# Reading a Minibinder Interface One Swap at a Time

The target here is an SCP-2 sterol transfer family protein from a Candidatus Lokiarchaeota archaeon. The binder covers a surface with two characters. Its rim is strongly acidic: E39, E40, E43, E44 and D47 sit along one helix, with E127, D130 and D134 on another. Between them is a less charged stretch, where T105, S106, Y108, M109 and A110 lie close to L119, Q120, M123 and L131.

Target sequence: MVDAELIKQLIELRDKEKREAKDALTLFGIYKELVKDIEEVKEELDDMDEIIIQNNYTDADFKYWVKLGNGKFDVGQGEASDPSVIMNADTETWSGLGSGDIDATSAYMAGDLSIEGNLQDAMAYGEVLDLIRDFIEDLEE

The binder is a 67-residue minibinder that meets this surface with two helices. Helix 1 is rich in arginine and faces much of the acid. Helix 2 brings mostly hydrophobic residues, plus a few polar ones.

Starting binder sequence: RRRRRRHRRRRIRLRRRLRRAIINFRELVRAAAGRHDWERVAGIIRHFFEVVVVILEKLAEVALAEQ

Here is the predicted structure of the unmutated complex.
Amino acid sequence: MVDAELIKQLIELRDKEKREAKDALTLFGIYKELVKDIEEVKEELDDMDEIIIQNNYTDADFKYWVKLGNGKFDVGQGEASDPSVIMNADTETWSGLGSGDIDATSAYMAGDLSIEGNLQDAMAYGEVLDLIRDFIEDLEE
Amino acid sequence: RRRRRRHRRRRIRLRRRLRRAIINFRELVRAAAGRHDWERVAGIIRHFFEVVVVILEKLAEVALAEQ
């Protein structure tokens, strides 16, 4: 059963008029807790080796990482020591990616999102995010 | 059983991602070509093929897992 406080925090973040870079940590912290209750995400995380995603802002002094796989999903501020994938974008792009207003593949093709490293791992990351977002959308009905 | 249903759902999601990639690719090329930004057009094309290759490889993996 999903914690009602997590849903409240998601709604507050979604309704925020202007997202800040640190809001990414809030969002992924919520995801870390939500995935504990999403069976399809747990199955996916169990079936994949750990990948480490480094997310950098090109227009702010802010970086964060996401680690997923081996049954785990974790987030932290700063730089990871050995990331599988390095993603770079400005605040506007990251905000749109977080809200779902910008498609990550489209941003990559347009050059608004830079992806360095293993594109297979980057897409695996995107698949997990899609599962989480699909679950959230189903709850809001 | 559960594993096959999971793979079927993943196949549907991957096909959806491919369709979006094609639609967005056409829009991006049209916009960049309209500005005569041919270097950007070349970049969009290169990234598109990279994305398509990855999606097709993942679809092949799903198909093998369904056997």

Every structure and outcome below was computed, not measured: a model predicted each complex, and each swap was judged by how its predicted interface compared with that of the parent sequence, the best design up to that step. Whether any of these designs binds in reality is unknown.

## Step 1: R6G

The predicted effect of R6G on binding was detrimental. In the starting design, the first parent sequence, binder residue R6 on helix 1 packed against the target's E43 and formed salt bridges with E44 and D47. G6 made no steady contact with the target, and I55 on helix 2 also lost its packing on M123. Glycine has no side chain, so the likely cost was a positive charge facing three acids. The parent sequence stayed as it was.

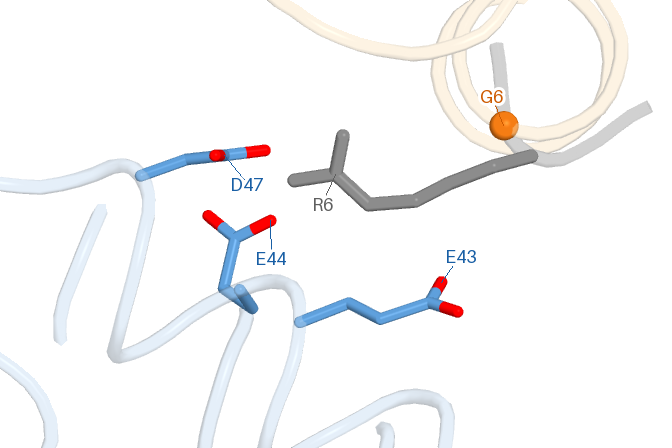
Close-up of R6G near target residues E43, E44 and D47, with the old side chain in gray, the new one in orange and the target's residues in blue. Dashes in these pictures mark polar contacts in a single prediction; the description keeps to bonds found in a majority of the models.

## Step 2: E61Q

Variant E61Q had a predicted target affinity similar to that of the parent sequence. Binder residue E61, on helix 2, had no steady contact with the target, and neither did Q61. The swap removed a negative charge, and nearby K58 picked up a hydrogen bond to the backbone of Q120 and packed against that residue. A position that doesn't touch the target probably has little direct say in binding. The swap was not carried forward.

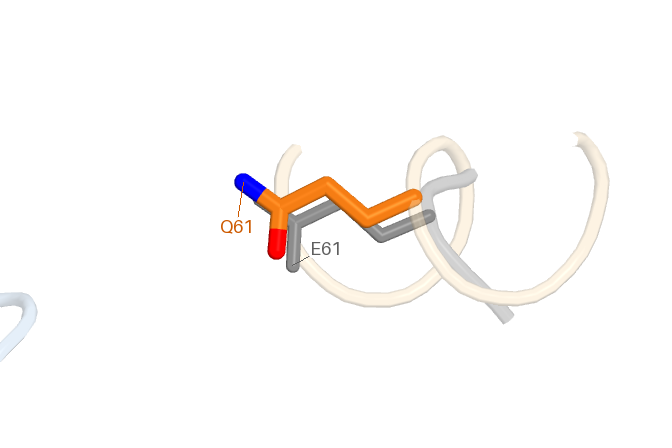
Close-up of E61Q, where no target residue is close enough to be drawn.

## Step 3: I55V

Here's my read on I55V: probably a loss in affinity, going by the prediction. On helix 2, I55 packed against the target's M123, and V55 still did. K58 even gained contacts with Q120. Valine is one carbon smaller than isoleucine, so it probably buried less greasy surface against the methionine. The parent sequence kept I55.

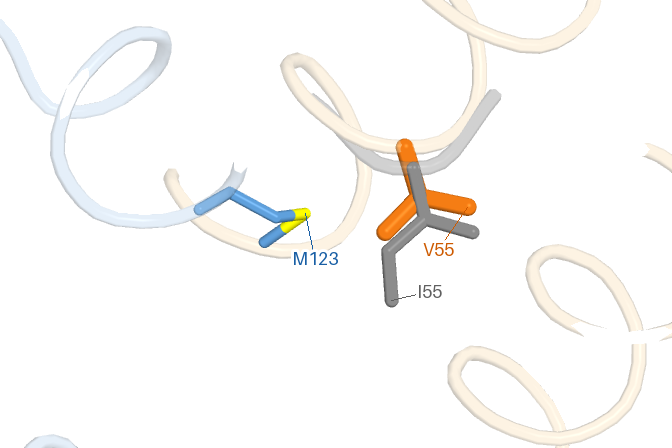
Close-up of I55V beside target residue M123.

## Step 4: R13N

Judged against the parent sequence, the R13N variant's predicted hold on the target was looser. R13, on helix 1, had formed a salt bridge with the target's E40 and packed on L131. N13 only grazed L131 and did not reach E40. Elsewhere, K58 gave up its salt bridge with E127 and packed on Q120, while R9 packed on E40. Asparagine is polar but uncharged and shorter than arginine, which probably suits this acidic neighborhood less well. R13 stayed.

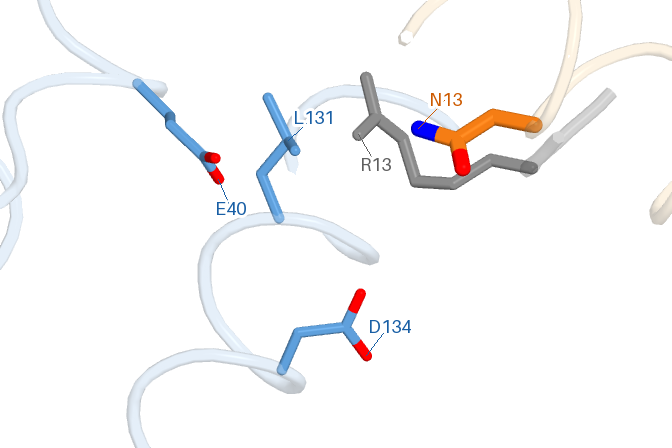
Close-up of R13N with target residues E40, L131 and D134.

## Step 5: R13L

R13L left the computed design a weaker binder than the parent sequence. L13 still packed on the target's L131, but the salt bridge with E40 was gone. Because the greasy contact survived, this swap comes closer to isolating the charge, and it suggests that packing on L131 alone could not make up for losing it. R13 was kept again.

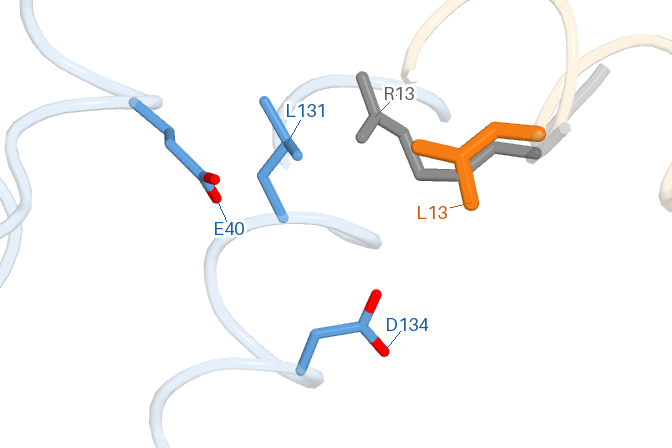
Close-up of R13L with target residues E40, L131 and D134.

## Step 6: V51W

According to the prediction, V51W made the binder worse at holding the target. V51 sits on helix 2, where it packed against T105 and Y108. W51 kept both contacts, added a hydrogen bond to T105, and also packed on I115, L119 and M123. Those contacts don't explain the loss. One possibility is that tryptophan, far larger than valine, was costly to fit into a close interface. The parent sequence was unchanged.

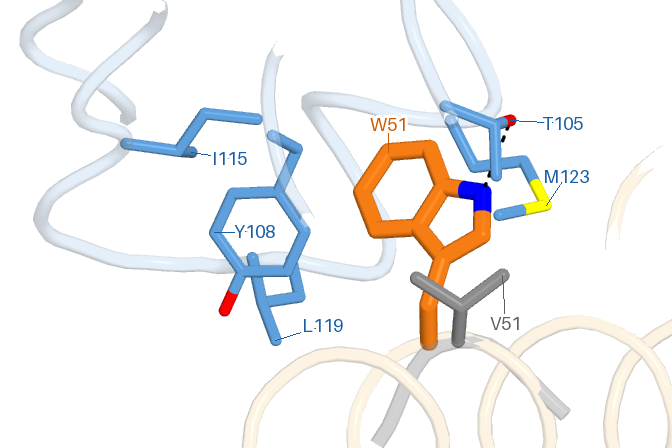
Close-up of V51W with target residues T105, Y108, I115, L119 and M123.

## Step 7: R13E

The predicted effect of R13E on binding was strongly detrimental. This swap reversed the charge at position 13. E13 made no steady contact with the target, so both the salt bridge with E40 and the packing on L131 disappeared. R6, R17 and K58 each lost a contact as well. A negative side chain facing a negative surface should be repelled, which fits a larger predicted drop than with asparagine or leucine. R13 remained in place.

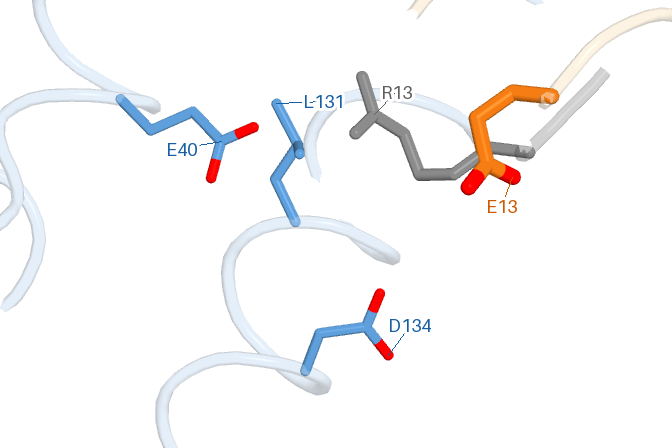
Close-up of R13E with target residues E40, L131 and D134.

## Step 8: R20D

Variant R20D had a predicted target affinity similar to that of the parent sequence. R20, toward the later part of helix 1, had formed a salt bridge with the target's D103. D20 had no steady contact. Meanwhile R2, at the far end of the same helix, gained a salt bridge with E43, which may have offset some of the loss. Either way, the D103 bridge seems to have counted for little. The swap was not kept.

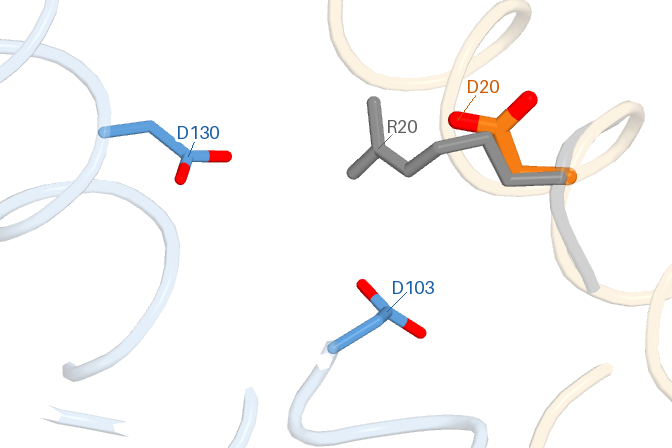
Close-up of R20D with target residues D103 and D130.

## Step 9: N24D

Here's my read on N24D: probably a gain in affinity, as modelled. N24, on helix 1, had only packed against the target's S106. D24 kept that packing and added a hydrogen bond to S106. There was a price: the new negative charge sat close to D103, and R20 lost its salt bridge there. K58 also gained a hydrogen bond to the backbone of Q120. The bond to S106 is the likeliest local reason for the gain, though the contacts don't settle it. N24D was carried forward into a new parent sequence.

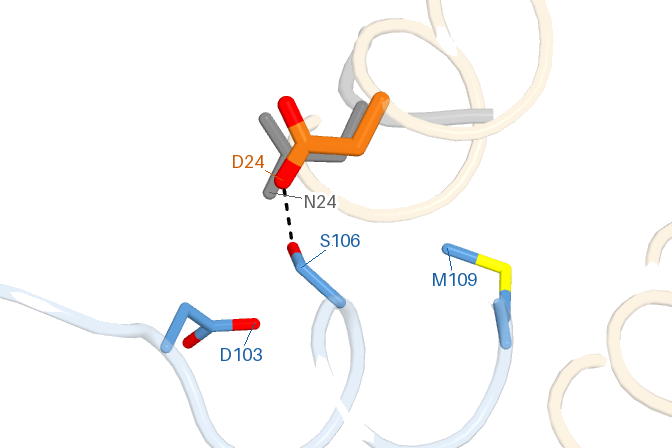
Close-up of N24D with target residues D103, S106 and M109.

## Step 10: L28E

Judged against the new parent sequence, the L28E variant's predicted hold on the target was much looser. L28, near the end of helix 1, had packed on M109 and A110. E28 barely reached A110, and neighboring F25 lost its packing on M109 too. A charged side chain is a poor partner for methionine and alanine, and burying it beside them probably carried a cost. L28 stayed.

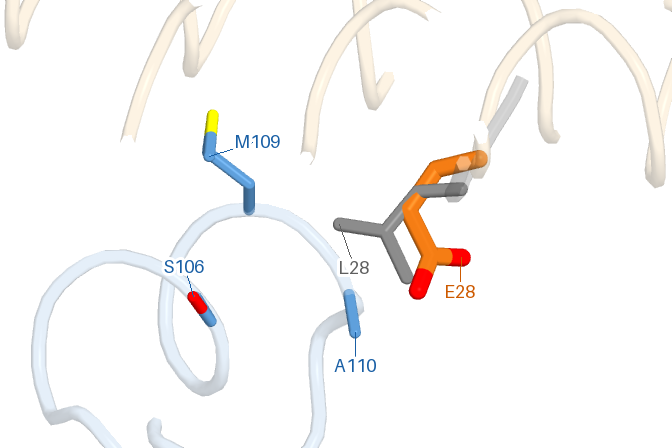
Close-up of L28E with target residues S106, M109 and A110.

## Step 11: V54L

V54L left the computed design a weaker binder than the parent sequence. On helix 2, V54 packed against L119, Q120 and M123, and L54 touched the same three residues. The differences lay elsewhere: R6 lost its salt bridge with E43, I55 its packing on M123, and K58 its hydrogen bond to the backbone of Q120. Leucine is slightly larger than valine, and the extra bulk may have disturbed the fit around it. V54 was kept.

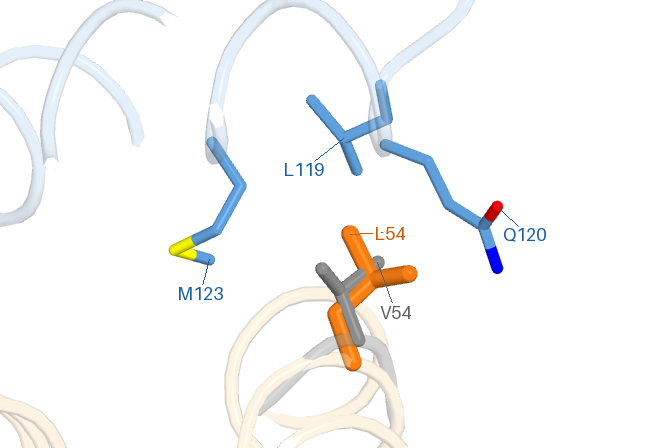
Close-up of V54L with target residues L119, Q120 and M123.

## Step 12: R13H

According to the prediction, R13H made the binder worse at holding the target. H13 lost the salt bridge with E40 and the packing on L131, but found a hydrogen bond to D130 and packed against it. Around it, K58 lost its salt bridge with E127, and the contacts of R2, R6 and R9 with the acidic helix were rearranged. Histidine is mostly uncharged at neutral pH, so it probably could not replace arginine's steady positive charge. R13 stayed in the parent sequence.

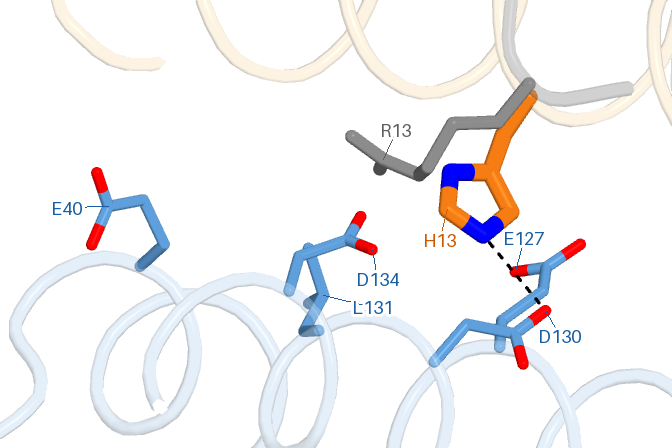
Close-up of R13H with target residues E40, E127, D130, L131 and D134.

## Step 13: F48Y

The predicted effect of F48Y on binding was neutral. F48, on helix 2, packed on the target's M109, and Y48 did the same. Both side chains are aromatic and similar in size, and the added hydroxyl made no new contact with the target, which is probably why so little changed. The parent sequence kept F48.

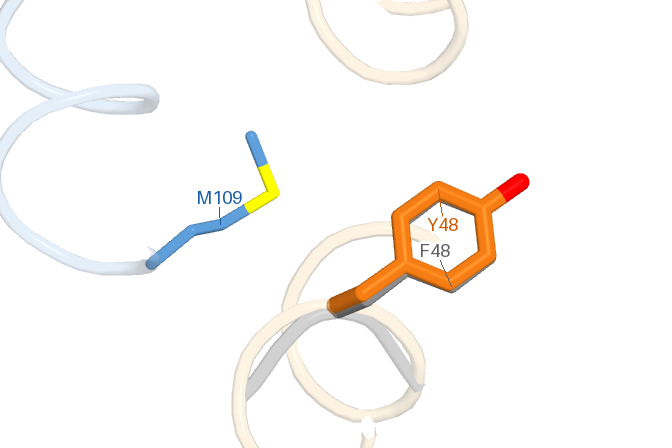
Close-up of F48Y beside target residue M109.

## Step 14: E57K

Variant E57K had a predicted target affinity similar to that of the parent sequence. E57, on helix 2, had a hydrogen bond to Q120, while K57 only brushed that residue. Q120 is polar but uncharged, so it gives neither sign of charge a clear advantage. The original hydrogen bond apparently added little. The swap was left behind.

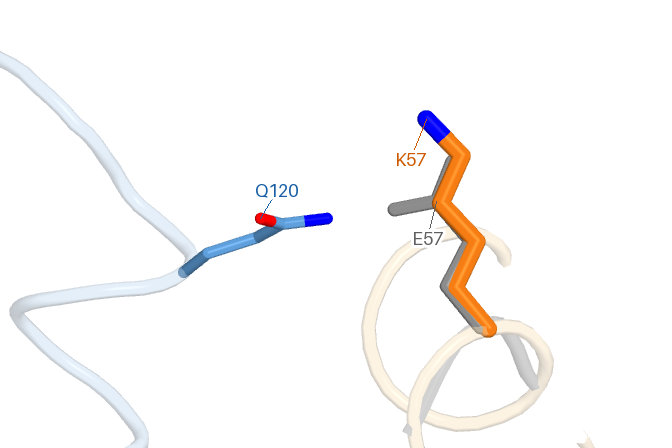
Close-up of E57K beside target residue Q120.

## Step 15: R2A

Here's my read on R2A: probably no real difference in affinity, according to the model. R2, at the start of helix 1, formed salt bridges with E39 and E43, and A2 had no steady contact. Losing two salt bridges might be expected to hurt. However, other arginines still faced this acidic helix, and R17 gained a hydrogen bond to the backbone of G126, so the loss may have been cushioned. R2 stayed.

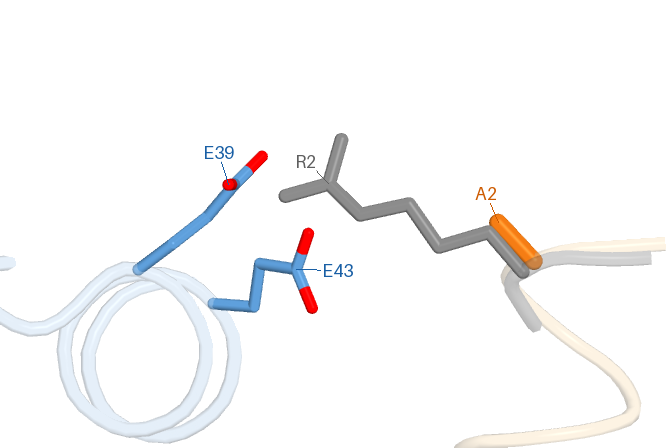
Close-up of R2A with target residues E39 and E43.

## Step 16: H47W

Judged against the parent sequence, the H47W variant's predicted hold on the target was much looser. H47, on helix 2, made a hydrogen bond to the backbone of Y108 and packed on Y108 and M109. W47 kept the packing and extended it to G111, but lost the hydrogen bond. R6, R17 and K58 each lost a polar contact too. Tryptophan is big and mostly greasy, probably a poor substitute where a polar side chain had met the backbone. H47 remained.

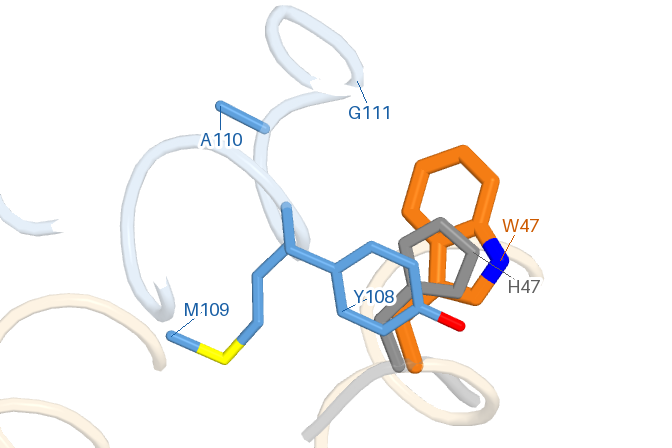
Close-up of H47W with target residues Y108, M109, A110 and G111.

## Step 17: H47R

H47R left the computed design a stronger binder than the parent sequence. R47 kept the packing on Y108 and M109, and its side chain made hydrogen bonds to the backbone of both residues, where H47 had reached only that of Y108. Arginine is long and strongly polar, so the extra backbone bond is a reasonable explanation for the gain. H47R joined N24D in the parent sequence.

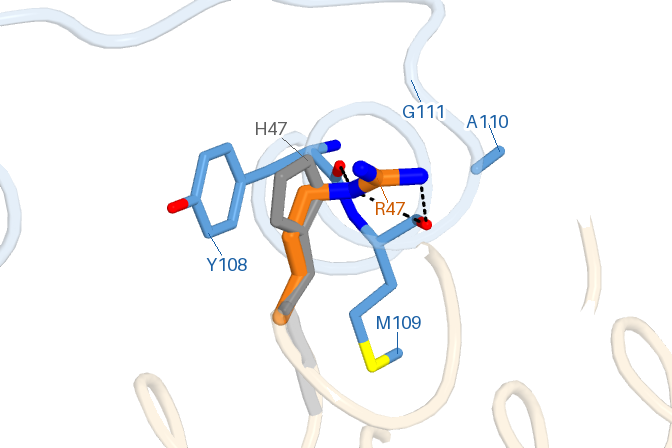
Close-up of H47R with target residues Y108, M109, A110 and G111.

## The design that came out on top

The best design overall carried two swaps, N24D and H47R, and was predicted to be a far better binder than the starting sequence.

Final binder sequence: RRRRRRHRRRRIRLRRRLRRAIIDFRELVRAAAGRHDWERVAGIIRRFFEVVVVILEKLAEVALAEQ

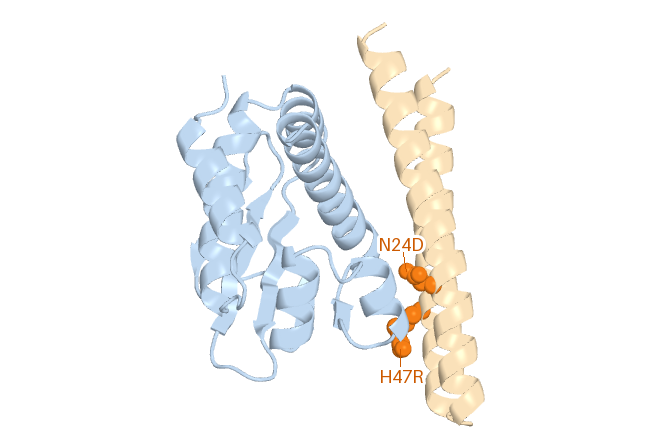
The whole final complex, with the target in pale blue, the binder in pale orange and the side chains that differ from the start shown as orange spheres.

## What this target wants from a binder

Against the acidic rim, the predictions favor arginine on helix 1, above all at position 13, where asparagine, leucine, histidine and glutamate all fell short and glutamate did worst. Position 6 also seems to need its arginine, though only glycine was tried there. Not every charge matters equally: positions 2 and 20 tolerated losing theirs.

Near the middle of the surface, the predictions favor small, well-matched polar contacts: aspartate at 24, beside S106, and arginine at 47, reaching the backbone of Y108 and M109. The aspartate is a reminder that one acid can be accepted even near D103, although the same charge at 13 was not.

The greasy positions want side chains of the right size. Leucine at 28 suits M109 and A110, and glutamate there is best avoided. Valine at 51 and 54 and isoleucine at 55 were each preferred over the single alternative tried, whether larger or smaller. Bulky tryptophan is a poor bet at 47 and 51, even when it touches more of the target. Positions 48, 57 and 61 tolerated the swaps tested, so they look like the freest places to make changes for other reasons.